The starting design was a nanobody directed at a Sel1 repeat family protein from Pseudomonas.

Target: MLWRLKARIGYWLARRLFHWSWFVRQARGWAWLEGQFSRMANLGDVGAQSFYGHILTFRGQGLGAREEGVRLLRLAALAGDGKAAYQVGVISLAGTTSKAPDPVEAARWWTLAAKAGHPLAEIKLKALEARDR

Starting design: QVKLEESGGGLVQAGGSLRLSCAASGRTFSIDIVGWFRQTPGKERELVAAIAWRDPITHYADSVKGRFTISRDNAKSTVYLQMNSLKPEDTAVYYCAADGDDDFDLYWGPGTQVTVSS

Folding the sequences together gives this model.
Amino acid sequence: MLWRLKARIGYWLARRLFHWSWFVRQARGWAWLEGQFSRMANLGDVGAQSFYGHILTFRGQGLGAREEGVRLLRLAALAGDGKAAYQVGVISLAGTTSKAPDPVEAARWWTLAAKAGHPLAEIKLKALEARDR
Amino acid sequence: QVKLEESGGGLVQAGGSLRLSCAASGRTFSIDIVGWFRQTPGKERELVAAIAWRDPITHYADSVKGRFTISRDNAKSTVYLQMNSLKPEDTAVYYCAADGDDDFDLYWGPGTQVTVSS
């Protein structure tokens, strides 16, 4: 499937250009980068879901960006991405405009993150358990 | 936005001690967890010890429990790793890393070499 290969190449290039701050600051440059990230995430690539999910969650524009970011992070986390699971745990504990803080859910996500090998998930679980009431 | 710089590495005989320092600068108020990692050639970085920035919670790898102590001085924005009873297998590059709230990846220092000779 040649179009999947072209998507992979475009994503690879976009990941490199993402670190070039001049390019990222250009509106057309940013639009192109987001297109590459979104396309790869929609194709089901777990790494892209985690990466773009983090971008939308922390740098996203508008009310829907955070919701879409969290959705992508959850998909990646369930597919075994430890970075995504770790961040969904952080988000669950902090809460969002649409969901109250949920330390039980955070613990579940950090358990998955630890299973996936995330190095800081266990200290997060310890800190949460020390505050359990 | 957080910068980390390790110091205190060096050459030490087995059974000896070293104290590593990790100085943080920049947006240090965003730090939640600071960890010490180590890496030997050909292997992935492994967590050695971690400390919560605002809570008295620590975590240690089994291989260093009882020998290493992680601590912090928030006024100096510095985390320490006291390494006692050092063994040759502790030889590695030691990295400080911080978990911030505005980036996908951990913030990493450049690393400091610890070499334990017999």

All structures and binding outcomes here were computed, not measured. Numbering is sequential along each chain rather than by an antibody scheme.

The nanobody lay against a largely helical surface. Its Ile33, Ala50, Ile57 and His59 covered the target helix running from Leu120 to Ala130, while framework residues Phe37 and Leu47 met the preceding loop at Pro119. CDR3 reached across to the target's Phe51, His54, Lys83 and Tyr86.

## Design 1: D32S

The binder's Asp32, in CDR1, formed a salt bridge with the target's Lys124. Serine was predicted to bind better, and D32S entered the working design. Ser32 only grazed Lys124, while the binder's Asp101 gained contact with target Val90. Removing the charge may have let CDR3 settle differently.

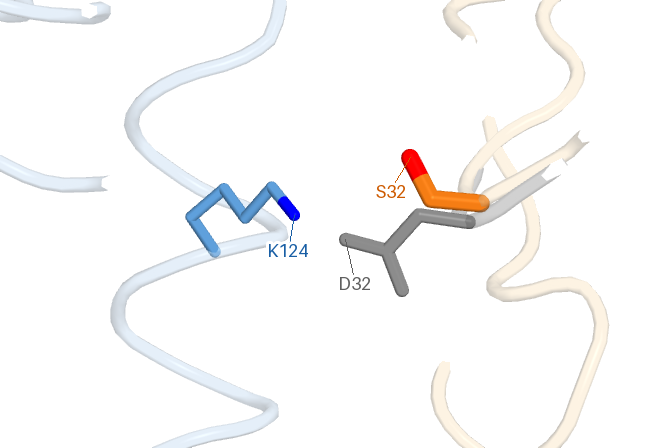
D32S beside target Lys124, with the old side chain gray, the new one orange and target residues blue. Dashes in these pictures mark polar contacts in a single prediction; some don't hold up in repeat predictions, and the text doesn't count them.

## Design 2: L106I

Leu106, in CDR3, rested against the target's Leu120. Isoleucine was strongly disfavored by the calculation. No reliable binding position emerged; branching nearer the backbone may have disturbed the loop.

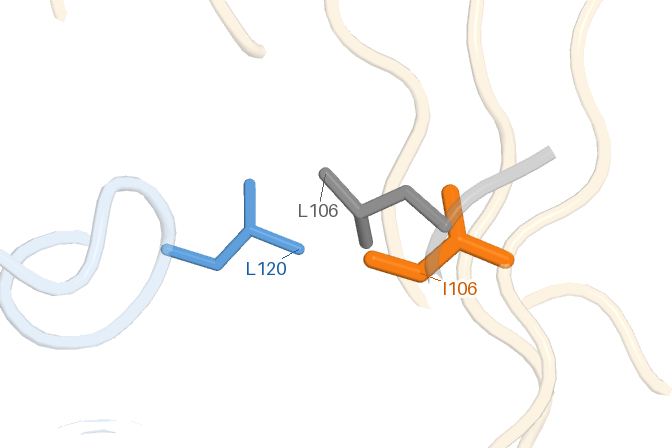
L106I near target Leu120.

## Design 3: F104G

Phe104, in CDR3, lay against the target's Phe51, His54 and Lys83, and its backbone hydrogen-bonded to His54. Glycine brought a large predicted loss. It scarcely reached His54 and Lys83, and binder residues His59, Asp101 and Asp102 also lost contacts, suggesting that the ring anchored the wider interface.

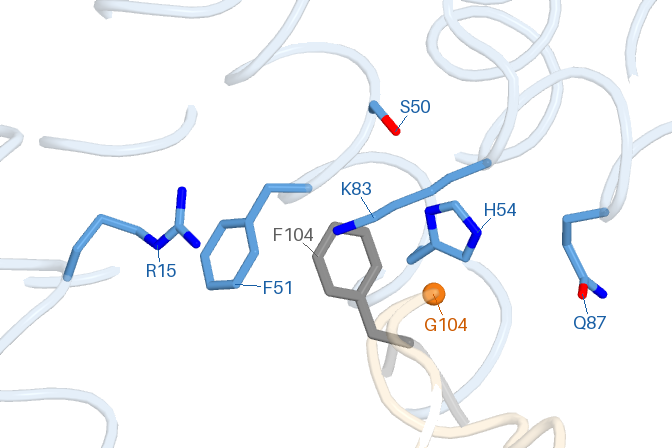
F104G among target residues including Phe51, His54 and Lys83.

## Design 4: H59Y

His59, in CDR2, contacted the target's Glu122 and Ile123 and hydrogen-bonded to Lys126. Tyrosine was predicted to bind far worse. The complex could not be modelled with confidence, perhaps because the longer side chain did not fit.

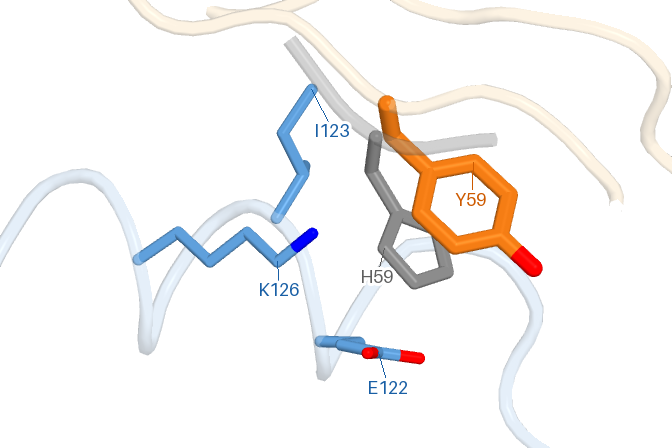
H59Y with target Glu122, Ile123 and Lys126.

## Design 5: I57H

Ile57, also in CDR2, covered the target's Lys126, Ala127 and Ala130. Histidine was predicted to be highly deleterious. The binder's placement became uncertain; a polar ring probably suited these small nonpolar side chains and the lysine's hydrocarbon stem poorly.

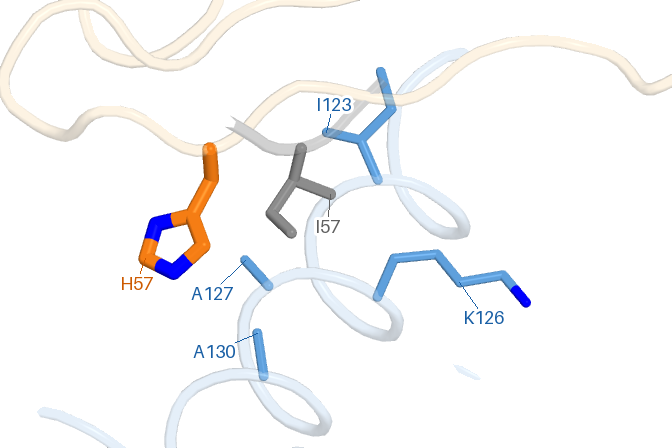
I57H beside target Lys126, Ala127 and Ala130.

## Design 6: S32W

The binder's Ser32 made only glancing contact with target Lys124. With tryptophan, the modelled interaction became much weaker. No dependable arrangement was found, plausibly for lack of room.

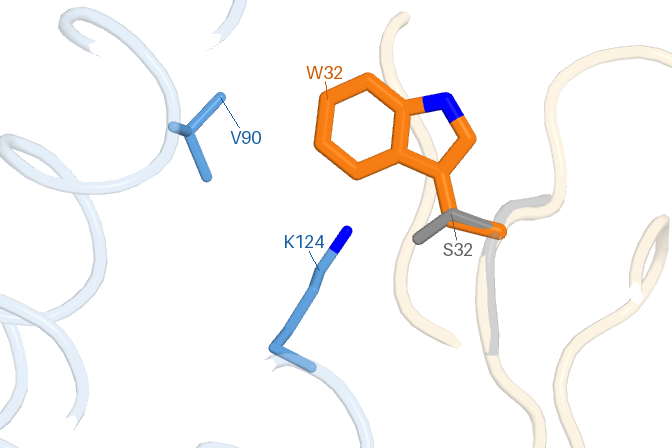
S32W laid onto the earlier design's pose, near target Val90 and Lys124.

## Design 7: I51K

Ile51, in CDR2, just brushed the target's Ile123. Lysine produced a large predicted loss and no convincing complex. So slight a contact explains little, but this position usually faces the nanobody's core, where a charge could unsettle the fold.

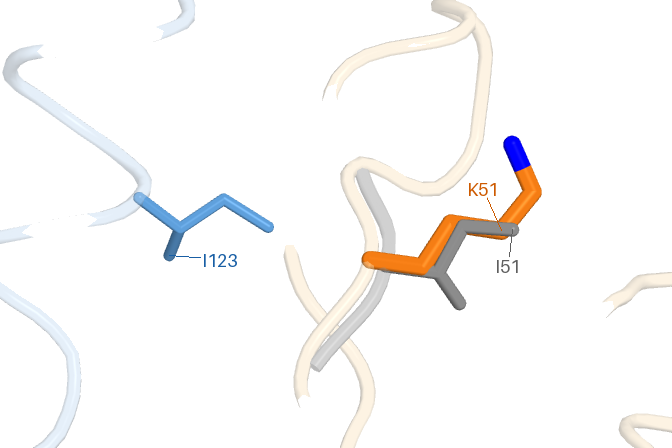
I51K laid onto the earlier design's pose, near target Ile123.

## Design 8: D105N

Asp105, in CDR3, formed a salt bridge with the target's Lys83. The calculation strongly disfavored asparagine and could not place the binder reliably. Since asparagine is nearly the same shape, the missing negative charge was the likely cause.

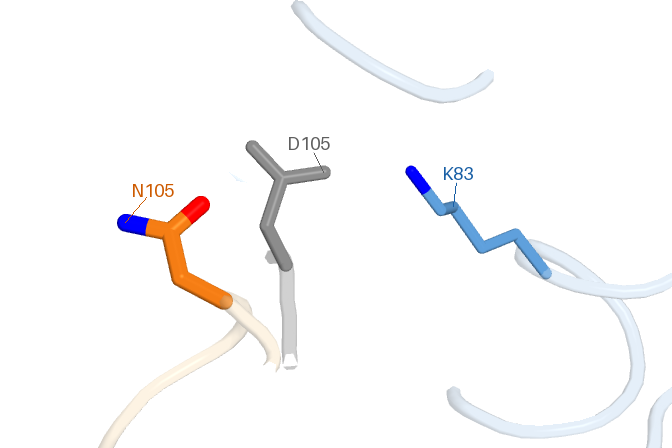
D105N laid onto the earlier design's pose, beside target Lys83.

## Design 9: A52L

Ala52, in CDR2, scarcely reached the target's Ile123. Leucine was predicted to be beneficial, and the working design now carried D32S+A52L. Leu52 sat against Ile123, apparently filling space that alanine had left beside this hydrophobic residue.

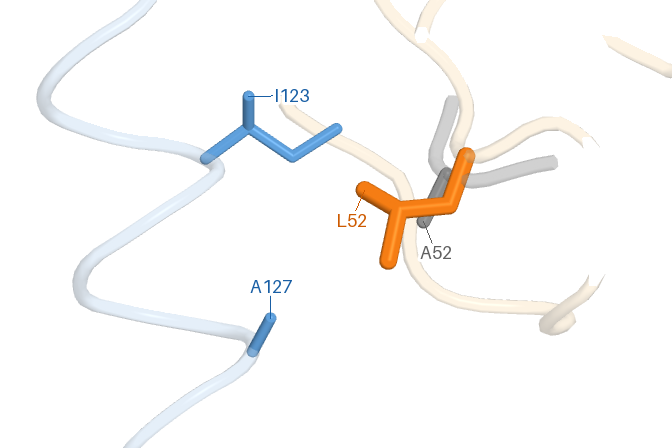
A52L with target Ile123 and Ala127.

## Design 10: S32D

This mutation restored the original aspartate where the binder's Ser32 skimmed target Lys124. It was predicted to bind worse, so serine stayed. Asp32 regained its salt bridge, but the binder's Asp101 lost both its own bridge to Lys124 and its contact with Val90, and Ala50 parted from target Ile123. The aspartates may have competed for the lysine.

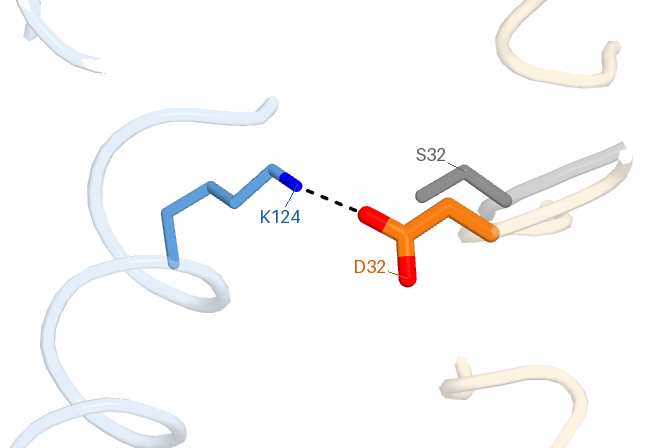
S32D beside target Lys124.

## Design 11: D55E

Asp55, in CDR2, had no lasting contact with the target. Glutamate was predicted to be neutral and was not kept. It too stayed clear of the target, so its extra length presumably had nothing to act on.

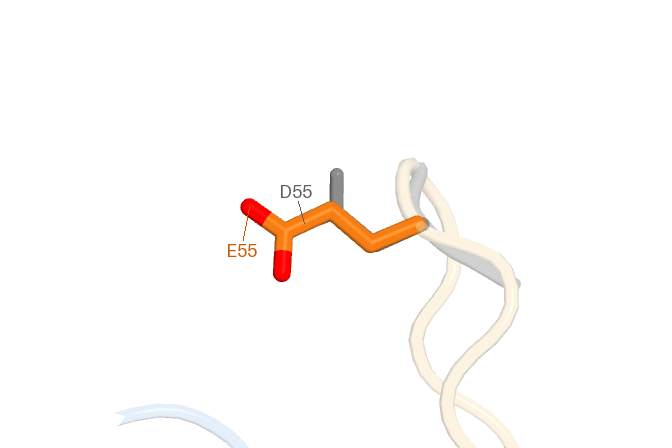
D55E, with no target residue close enough to draw.

## Design 12: G100L

Gly100, in CDR3, did not consistently touch the target. Leucine left predicted binding about the same and was not adopted. Leu100 found no partner, but the binder's Phe104 gained target Phe58, while Asp101 lost Val90 and Lys124, and Asp102 lost its backbone hydrogen bond to His54. Those contacts therefore seemed replaceable, a reason for caution in crediting Asp101 with the results at position 32.

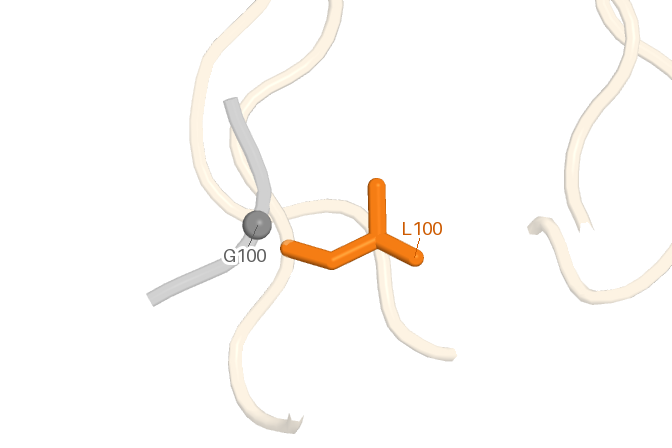
G100L, with no target residue near enough to show.

## Design 13: A50L

Ala50, in CDR2, nestled against the target's Ile123. Leucine was predicted to bind much worse. It reached both Leu120 and Ile123, but the binder's Leu47 lost target Pro119, and Asp101 and Asp102 lost contacts too. The extra bulk probably wedged apart surfaces that already met.

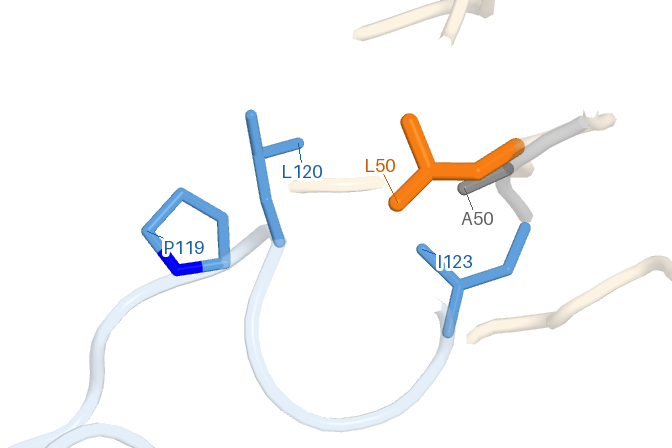
A50L with target Pro119, Leu120 and Ile123.

## Design 14: L106R

In the working design, Leu106 now touched target Leu120 only lightly. Arginine made the modelled interaction far weaker. It merely grazed the target's His118 and Leu120, and the binder's Ala50 and Asp101 lost contacts. Given the isoleucine result, leucine's particular shape may have supported CDR3, though the contacts alone do not explain this sensitivity.

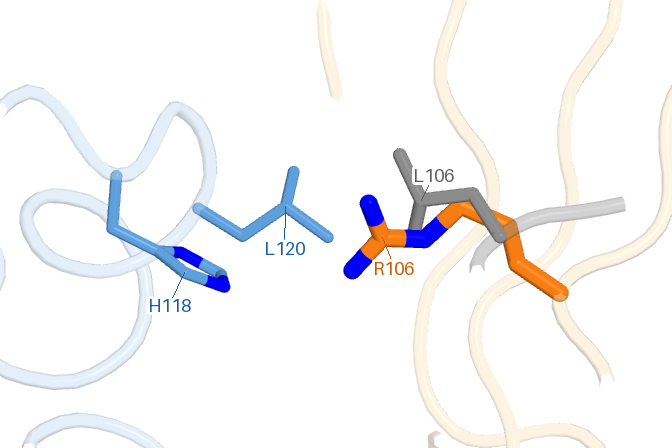
L106R near target His118 and Leu120.

## Design 15: D105I

The binder's Asp105 still paired with target Lys83. Isoleucine gave a large predicted loss, with no trustworthy binding position. Like asparagine, it could not form the salt bridge, which again pointed to the charge.

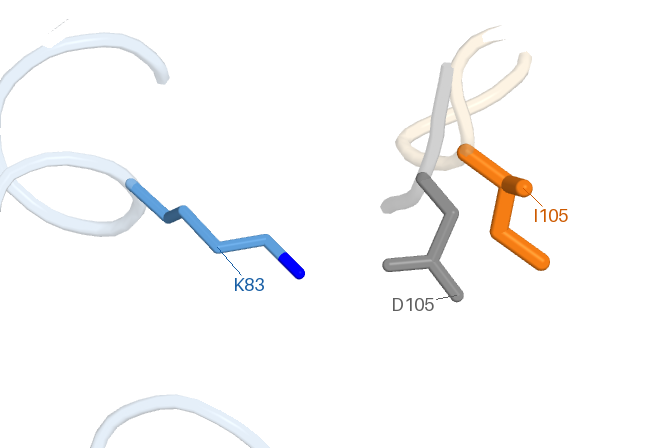
D105I beside target Lys83.

## Design 16: F104V

The binder's Phe104 contacted the target's Ser50, Phe51, His54 and Lys83, with a backbone hydrogen bond to His54. Valine was heavily disfavored by the calculation. It touched only His54 and Phe58, and the binder's Asp102 lost its hold on both, although Ile57 gained target Ala130. Like glycine, valine seemed too small to replace the ring.

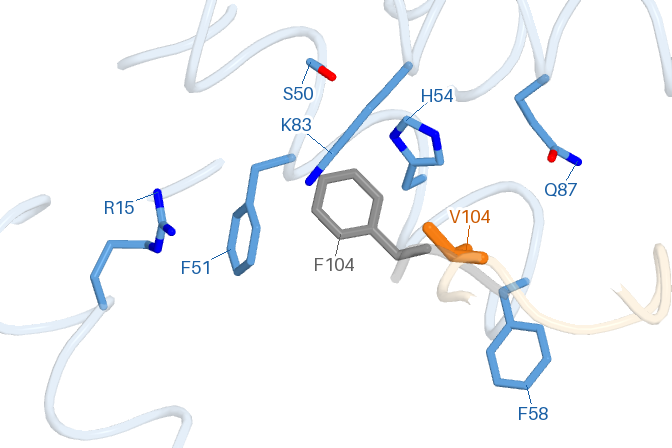
F104V among target residues including Ser50, Phe51, His54, Phe58 and Lys83.

## What the target wants

The best design overall was D32S+A52L. It was predicted to bind far better than the start, with moderate confidence in its modelled interface.

Final design: QVKLEESGGGLVQAGGSLRLSCAASGRTFSISIVGWFRQTPGKERELVAAILWRDPITHYADSVKGRFTISRDNAKSTVYLQMNSLKPEDTAVYYCAADGDDDFDLYWGPGTQVTVSS

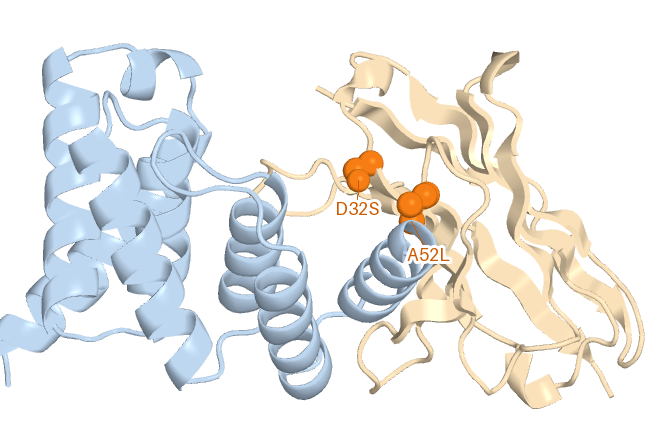
The final complex, target pale blue and binder pale orange, with the side chains changed by D32S+A52L as orange spheres.

The predictions favor a binder that holds two regions. In one, it needs a large ring, phenylalanine at 104, against the target's Phe51 and His54, and a negative charge at 105 for Lys83. In the other, it needs closely fitted cover for the helix around target Ile123: small alanine at 50, larger leucine at 52, nonpolar isoleucine at 57 and histidine at 59. The binder's Ile33, Phe37, Leu47, Thr58 and Asp99 also made contacts but were never varied.

The calculations also favor small, neutral serine at binder position 32, and keeping Ile51 and Leu106 despite their slight contacts. Positions 55 and 100 each tolerated the change tried. They argue against bulk at 32 or 50, larger or more polar rings at 59 and 57 respectively, shrinking 104, neutralizing 105 and placing positive charge at 51 or 106. An added contact or salt bridge is not enough for a predicted gain if the surrounding fit suffers.